Biochemist: The target is a GIY-YIG domain-containing protein: MKLYFVYILRCADNSYYTGVTNNLEERFRQHQEGYDTSAYTFSRRPVELVYYANFNDINQAIAFEKQVKGWSRKKKEALINEDWGKIKELSVCRNESHFKNNGNNLSE

The starting minibinder has 90 residues: MTLEEKFEKLLIKAFKNRGVDLSKPKGKEYLNTALKFLVKYTKKGYSFEEIVQELAKGGLSDDSLQFINDTIGDIEEEIEEVIKEYFKNQ

Computed backbone of the complex, before any changes:
Amino acid sequence: MKLYFVYILRCADNSYYTGVTNNLEERFRQHQEGYDTSAYTFSRRPVELVYYANFNDINQAIAFEKQVKGWSRKKKEALINEDWGKIKELSVCRNESHFKNNGNNLSE
Amino acid sequence: MTLEEKFEKLLIKAFKNRGVDLSKPKGKEYLNTALKFLVKYTKKGYSFEEIVQELAKGGLSDDSLQFINDTIGDIEEEIEEVIKEYFKNQ
Repeated sequence: MKLYFVYILRCADNSYYTGVTNNLEERFRQHQEGYDTSAYTFSRRPVELVYYANFNDINQAIAFEKQVKGWSRKKKEALINEDWGKIKELSVCRNESHFKNNGNNLSE
Repeated sequence: MTLEEKFEKLLIKAFKNRGVDLSKPKGKEYLNTALKFLVKYTKKGYSFEEIVQELAKGGLSDDSLQFINDTIGDIEEEIEEVIKEYFKNQ
């Protein structure tokens, strides 16, 4: 079974970097060692791995990565703390009240 | 102060606090991008979280998006107050 990881790094400037990989340990090492001088994390080292999640499906991993990349800082921090109640609160409170029971039709 | 001036003042402080040199092209790009989205979507009645969602659709590189989102997140409460005041004058 091939696993895919969506992960979050906290950078030295307290920004967050979200990525996806099939080898979390190697990718973290690459970020920390500065293997890619053009990478977002290169000038923001040292980095800290603060969150990861496993996926069996690359498409689901990529979709989650793209979703997290577009989240506000507070939602990313809630994810890092695994506070799913807070994530729902942040997704619903602003000018919207329609995320109750995220049924298949309401997610669109 | 205009809506633009209020947001610009907040953004300048926030980017400087993260070490951005606003005299350089990249720093100006960050400031102008964040300012454009905050002003445009506040005028459309969007909340802070909705503006963040629109920024994510804006065609930015992943790196710029993540950094801008973290930076405006530092001043989210102040931004929300500016948005609230703007709606009082609708």

Where do they meet?

Structural biologist: Mainly along the binder's helix 4, with help from helices 1 and 3. The target offers a strand from Ser15 to Thr18, loop residues Asp13 and Tyr40, and a basic stretch from Lys69 to Lys76. All structures and substitution effects here are computed, not measured.

Biochemist: Does D63H make it a weaker binder?

Structural biologist: No, it is predicted to be much stronger. Both side chains rest against target Tyr40, but a ring plausibly suits that aromatic neighbour better than a carboxylate. The binder also shifts, and its Arg18 gains a salt bridge to target Asp13, so the benefit may be partly indirect. This design becomes the parent sequence.

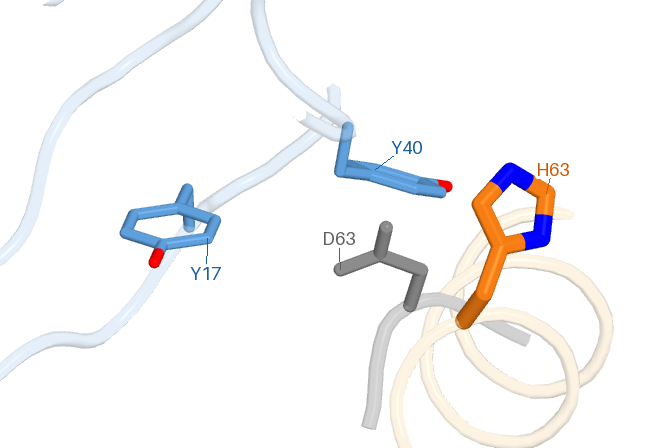
D63H beside target Tyr17 and Tyr40, with the old side chain gray, the new one orange and target residues blue. Dashes in these pictures mark polar contacts in a single prediction; the description keeps to bonds found in a majority of the models.

Biochemist: What is expected of Q53T/E80Y relative to that parent?

Structural biologist: Binding is likely impaired. Binder position 53 only grazes the target either way, while Tyr80 replaces a salt bridge to target Lys74 with packing. Binder Glu49 also loses contacts with target Ser72 and Lys75. Either substitution could be responsible.

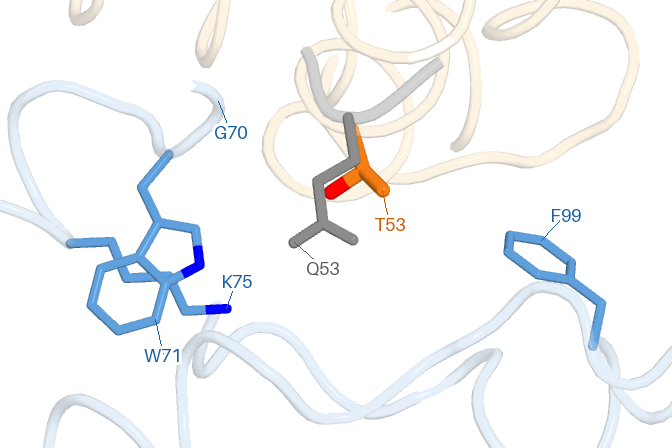
Q53T with target Gly70, Trp71, Lys75 and Phe99.

Biochemist: Does E54T/D74L tighten or loosen the modelled complex?

Structural biologist: It loosens it greatly. Binder position 54 has no stable contact before or after. Leu74 lies against target Arg73 but cannot form the aspartate's salt bridge, which is the likelier cause, though the pair doesn't isolate it.

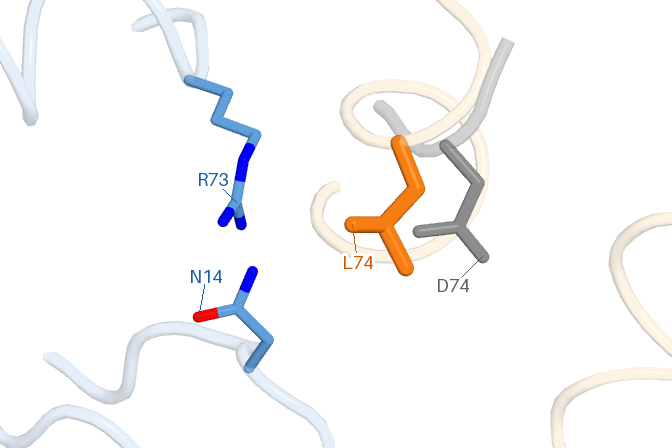
D74L with target Asn14 and Arg73.

Biochemist: Is T2S bad news for binding?

Structural biologist: Neither good nor bad, by prediction. Threonine and serine both sit in a binder loop without engaging the target. The parent sequence keeps Thr2.

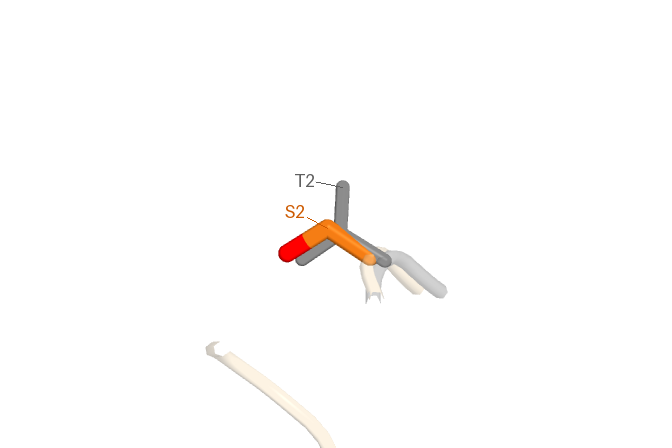
T2S, with no target residue near enough to draw.

Biochemist: Would A56Y be worth keeping?

Structural biologist: No, predicted binding declines sharply. Ala56 on binder helix 3 just brushes target Gly70. Tyrosine presses against target Lys69 and Gly70, the binder moves, and its Asp62 loses a salt bridge to that lysine. The ring seems too bulky here.

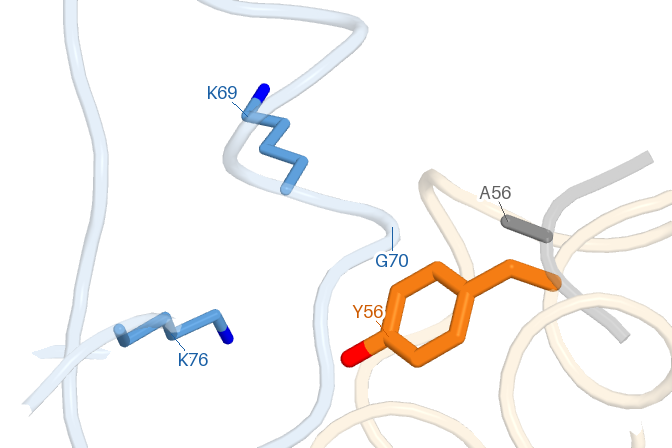
A56Y with target Lys69, Gly70 and Lys76.

Biochemist: Does Q53F leave affinity intact?

Structural biologist: No, predicted affinity drops. Glutamine lightly touches target Gly70 and Lys75, whereas phenylalanine finds no lasting partner. The pose shifts, and binder Glu49 again loses contacts with target Ser72 and Lys75, so Gln53 may help keep helix 3 seated.

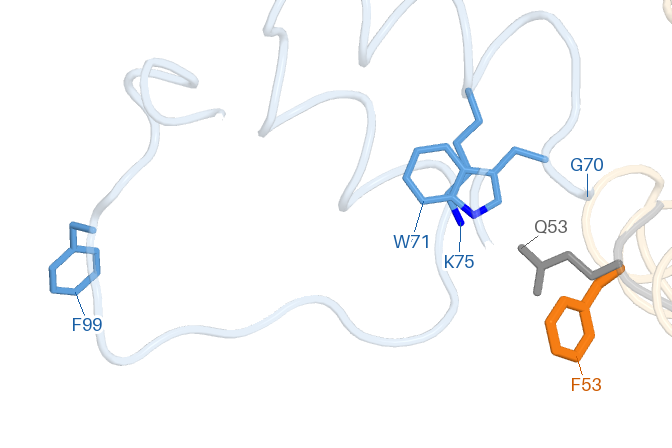
Q53F with target Gly70, Trp71, Lys75 and Phe99.

Biochemist: Does D70N weaken the binder?

Structural biologist: It is predicted to be far stronger, in fact. On helix 4, Asn70 retains hydrogen bonds to target Tyr40 and Arg73, and trades one with target Ser15 for one with the Tyr16 backbone. An amide can donate as well as accept hydrogen bonds, which probably suits that strand. Binder Gln66 also bonds to the backbone of target Thr18. D70N joins D63H in the parent sequence.

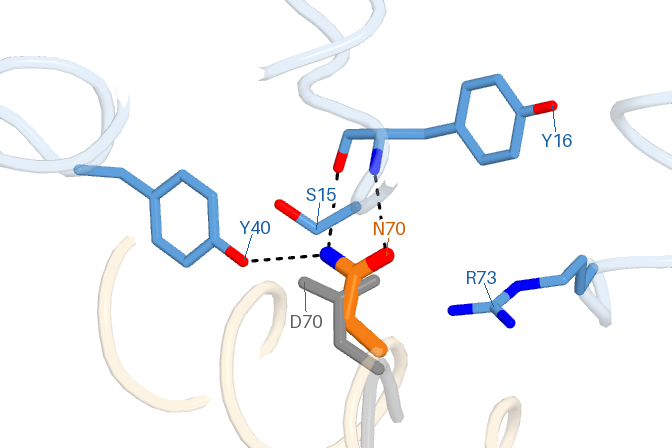
D70N with target Ser15, Tyr16, Tyr40 and Arg73.

Biochemist: What is the expected outcome of R18F/E80R?

Structural biologist: Likely severely impaired binding. On helix 1, Phe18 gives up arginine's salt bridge and hydrogen bond to target Asp13. On helix 4, Arg80 puts a positive charge beside target Lys74, formerly its salt-bridge partner. Both changes may hurt.

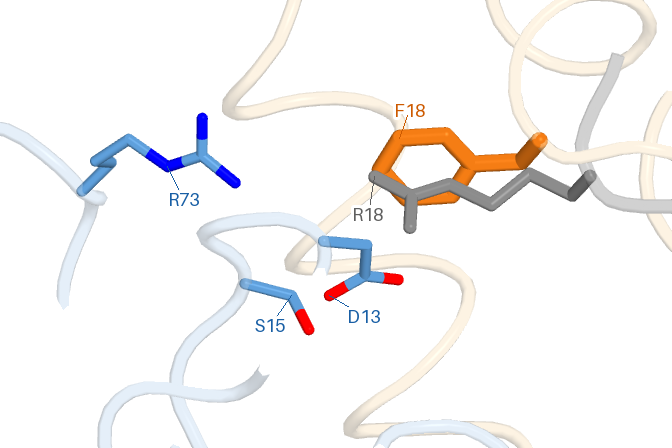
R18F with target Asp13, Ser15 and Arg73.

Biochemist: In the model, does R18G tighten or loosen the complex?

Structural biologist: It loosens the modelled complex considerably. Glycine loses the bonds to target Asp13 and only skims target Arg44. This isolates binder Arg18, whose pairing apparently outweighs any repulsion from nearby target Arg73.

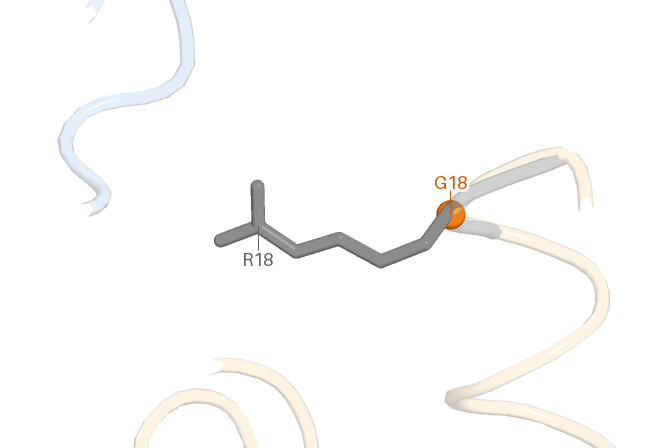
R18G, with the old binder laid onto the new pose and no target residue near enough to draw.

Biochemist: Is F67D/D74I bad news?

Structural biologist: Yes, very bad news for predicted binding. Binder Asp67 still meets target Tyr40 and gains a salt bridge to target Arg44, but the aromatic ring is gone. Binder Ile74 hardly reaches target Arg73. Both designs that break that residue's salt bridge with Asp74 fare poorly, although each carries another substitution.

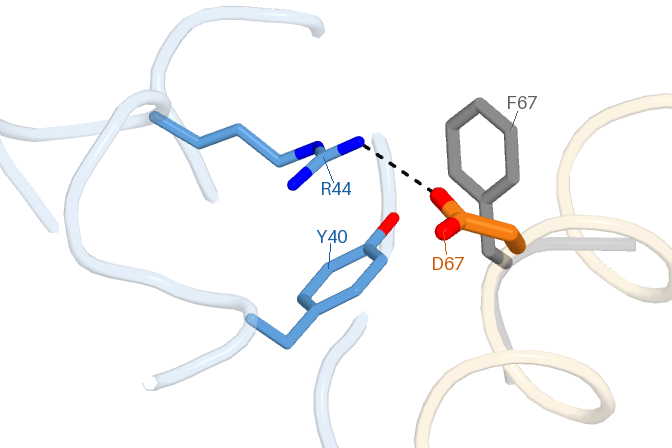
F67D with target Tyr40 and Arg44, the old binder laid onto the new pose.

Biochemist: If F48L/Q66H were adopted, would it be worth keeping?

Structural biologist: Yes, predicted binding improves. Binder His66 preserves glutamine's packing against target Tyr17, Tyr40 and Lys69 and its hydrogen bond to the Thr18 backbone. Binder position 48 lets go of target Ser72 while Val52 takes up contact there, and binder Glu76 engages target Arg73. These contacts don't reveal which substitution helps. Both enter the parent sequence.

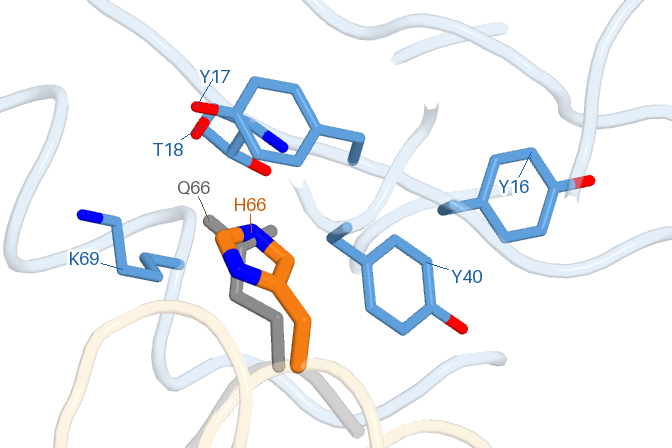
Q66H with target Tyr16, Tyr17, Thr18, Tyr40 and Lys69.

Biochemist: Is affinity intact with E76T?

Structural biologist: No, computed affinity falls. Binder Glu76 hydrogen-bonds to the backbone of target Arg73 and Lys74. Threonine merely leans on that lysine, probably being too short to make those bonds.

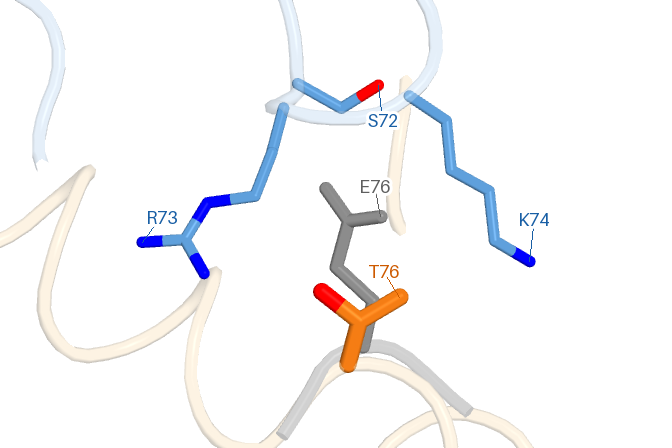
E76T with target Ser72, Arg73 and Lys74.

Biochemist: Does N69S give a weaker binder?

Structural biologist: Yes, weaker in the prediction. Binder Asn69 hydrogen-bonds to target Lys76 and the backbone of target Trp71. Serine holds neither, presumably for lack of reach.

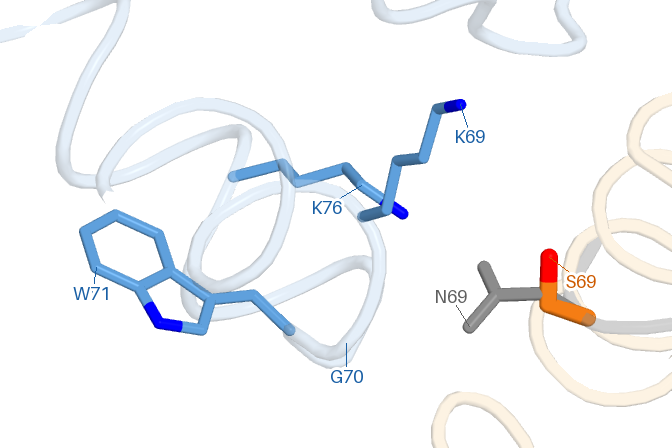
N69S with target Lys69, Gly70, Trp71 and Lys76.

Biochemist: How is E49K expected to compare with the parent sequence?

Structural biologist: Binding is likely much impaired. Glu49 on helix 3 hydrogen-bonds to both the side chain and backbone of target Ser72 and lies against target Lys75. Lysine loses all of this, and the binder shifts. The basic surface plausibly repels it.

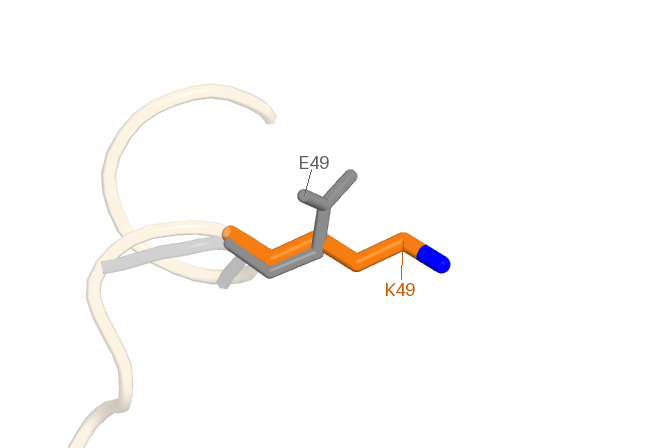
E49K, with the old binder laid onto the new pose and no target residue near enough to draw.

Biochemist: Does D62W tighten or loosen the complex?

Structural biologist: It loosens it in the model. Tryptophan covers target Tyr17 and Lys69 and removes a like charge near target Glu65, but sacrifices binder Asp62's salt bridge to that lysine. The added packing apparently doesn't compensate.

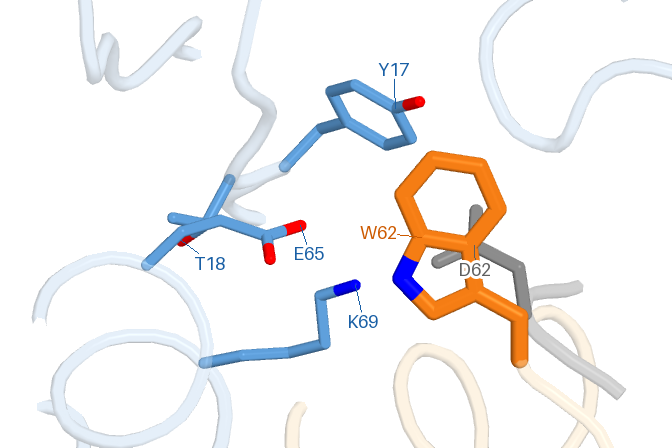
D62W with target Tyr17, Thr18, Glu65 and Lys69.

Biochemist: Is N69D bad news for binding?

Structural biologist: Yes, by prediction. Aspartate forms a salt bridge with target Lys76 but loses the hydrogen bond to the target's Trp71 backbone. Serine loses it too, suggesting that this bond matters more than added charge.

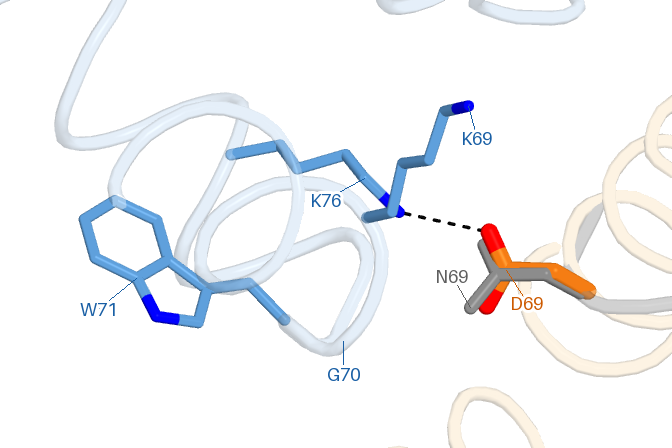
N69D with target Lys69, Gly70, Trp71 and Lys76.

Biochemist: Would F67P be worth adopting?

Structural biologist: No, predicted binding declines steeply. Proline still touches target Tyr40, but binder His63 loses its contact with that ring, and binder His66 its bond to target Thr18. Proline lacks a backbone NH and probably distorts helix 4.

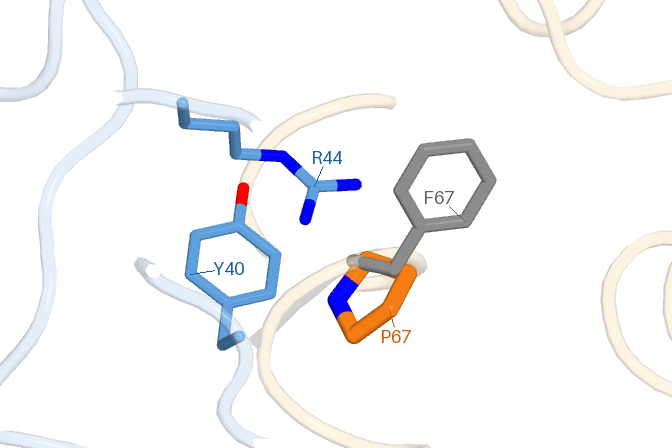
F67P with target Tyr40 and Arg44.

Biochemist: Which design ranks best overall?

Structural biologist: F48L/D63H/Q66H/D70N, with a confidently modelled interface and far better predicted binding than the start: MTLEEKFEKLLIKAFKNRGVDLSKPKGKEYLNTALKFLVKYTKKGYSLEEIVQELAKGGLSDHSLHFINNTIGDIEEEIEEVIKEYFKNQ

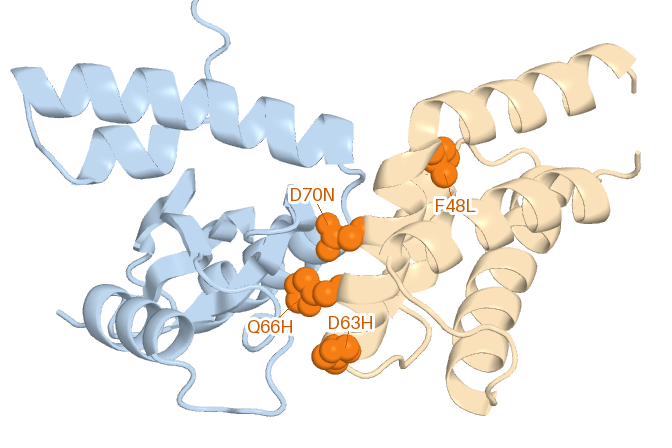
The whole final complex, with the target pale blue, the binder pale orange and side chains that differ from the start as orange spheres.

Biochemist: What does this target want from a binder?

Structural biologist: The predictions favor rings around target Tyr40, supplied by binder His63, His66 and Phe67, though His66's benefit is not separated from Leu48's. They favor asparagine over aspartate at binder positions 69 and 70, where the amides bond to the target backbone.

Around that centre, they favor complementary charges: binder Arg18 for target Asp13, and binder Glu49, Asp62 and Glu76 along the basic stretch, probably with Asp74 and Glu80. They disfavor reversing those charges or trading them for packing, shortening the side chains at binder positions 69 and 76, adding aromatic bulk at 53 or 56, and placing proline at 67.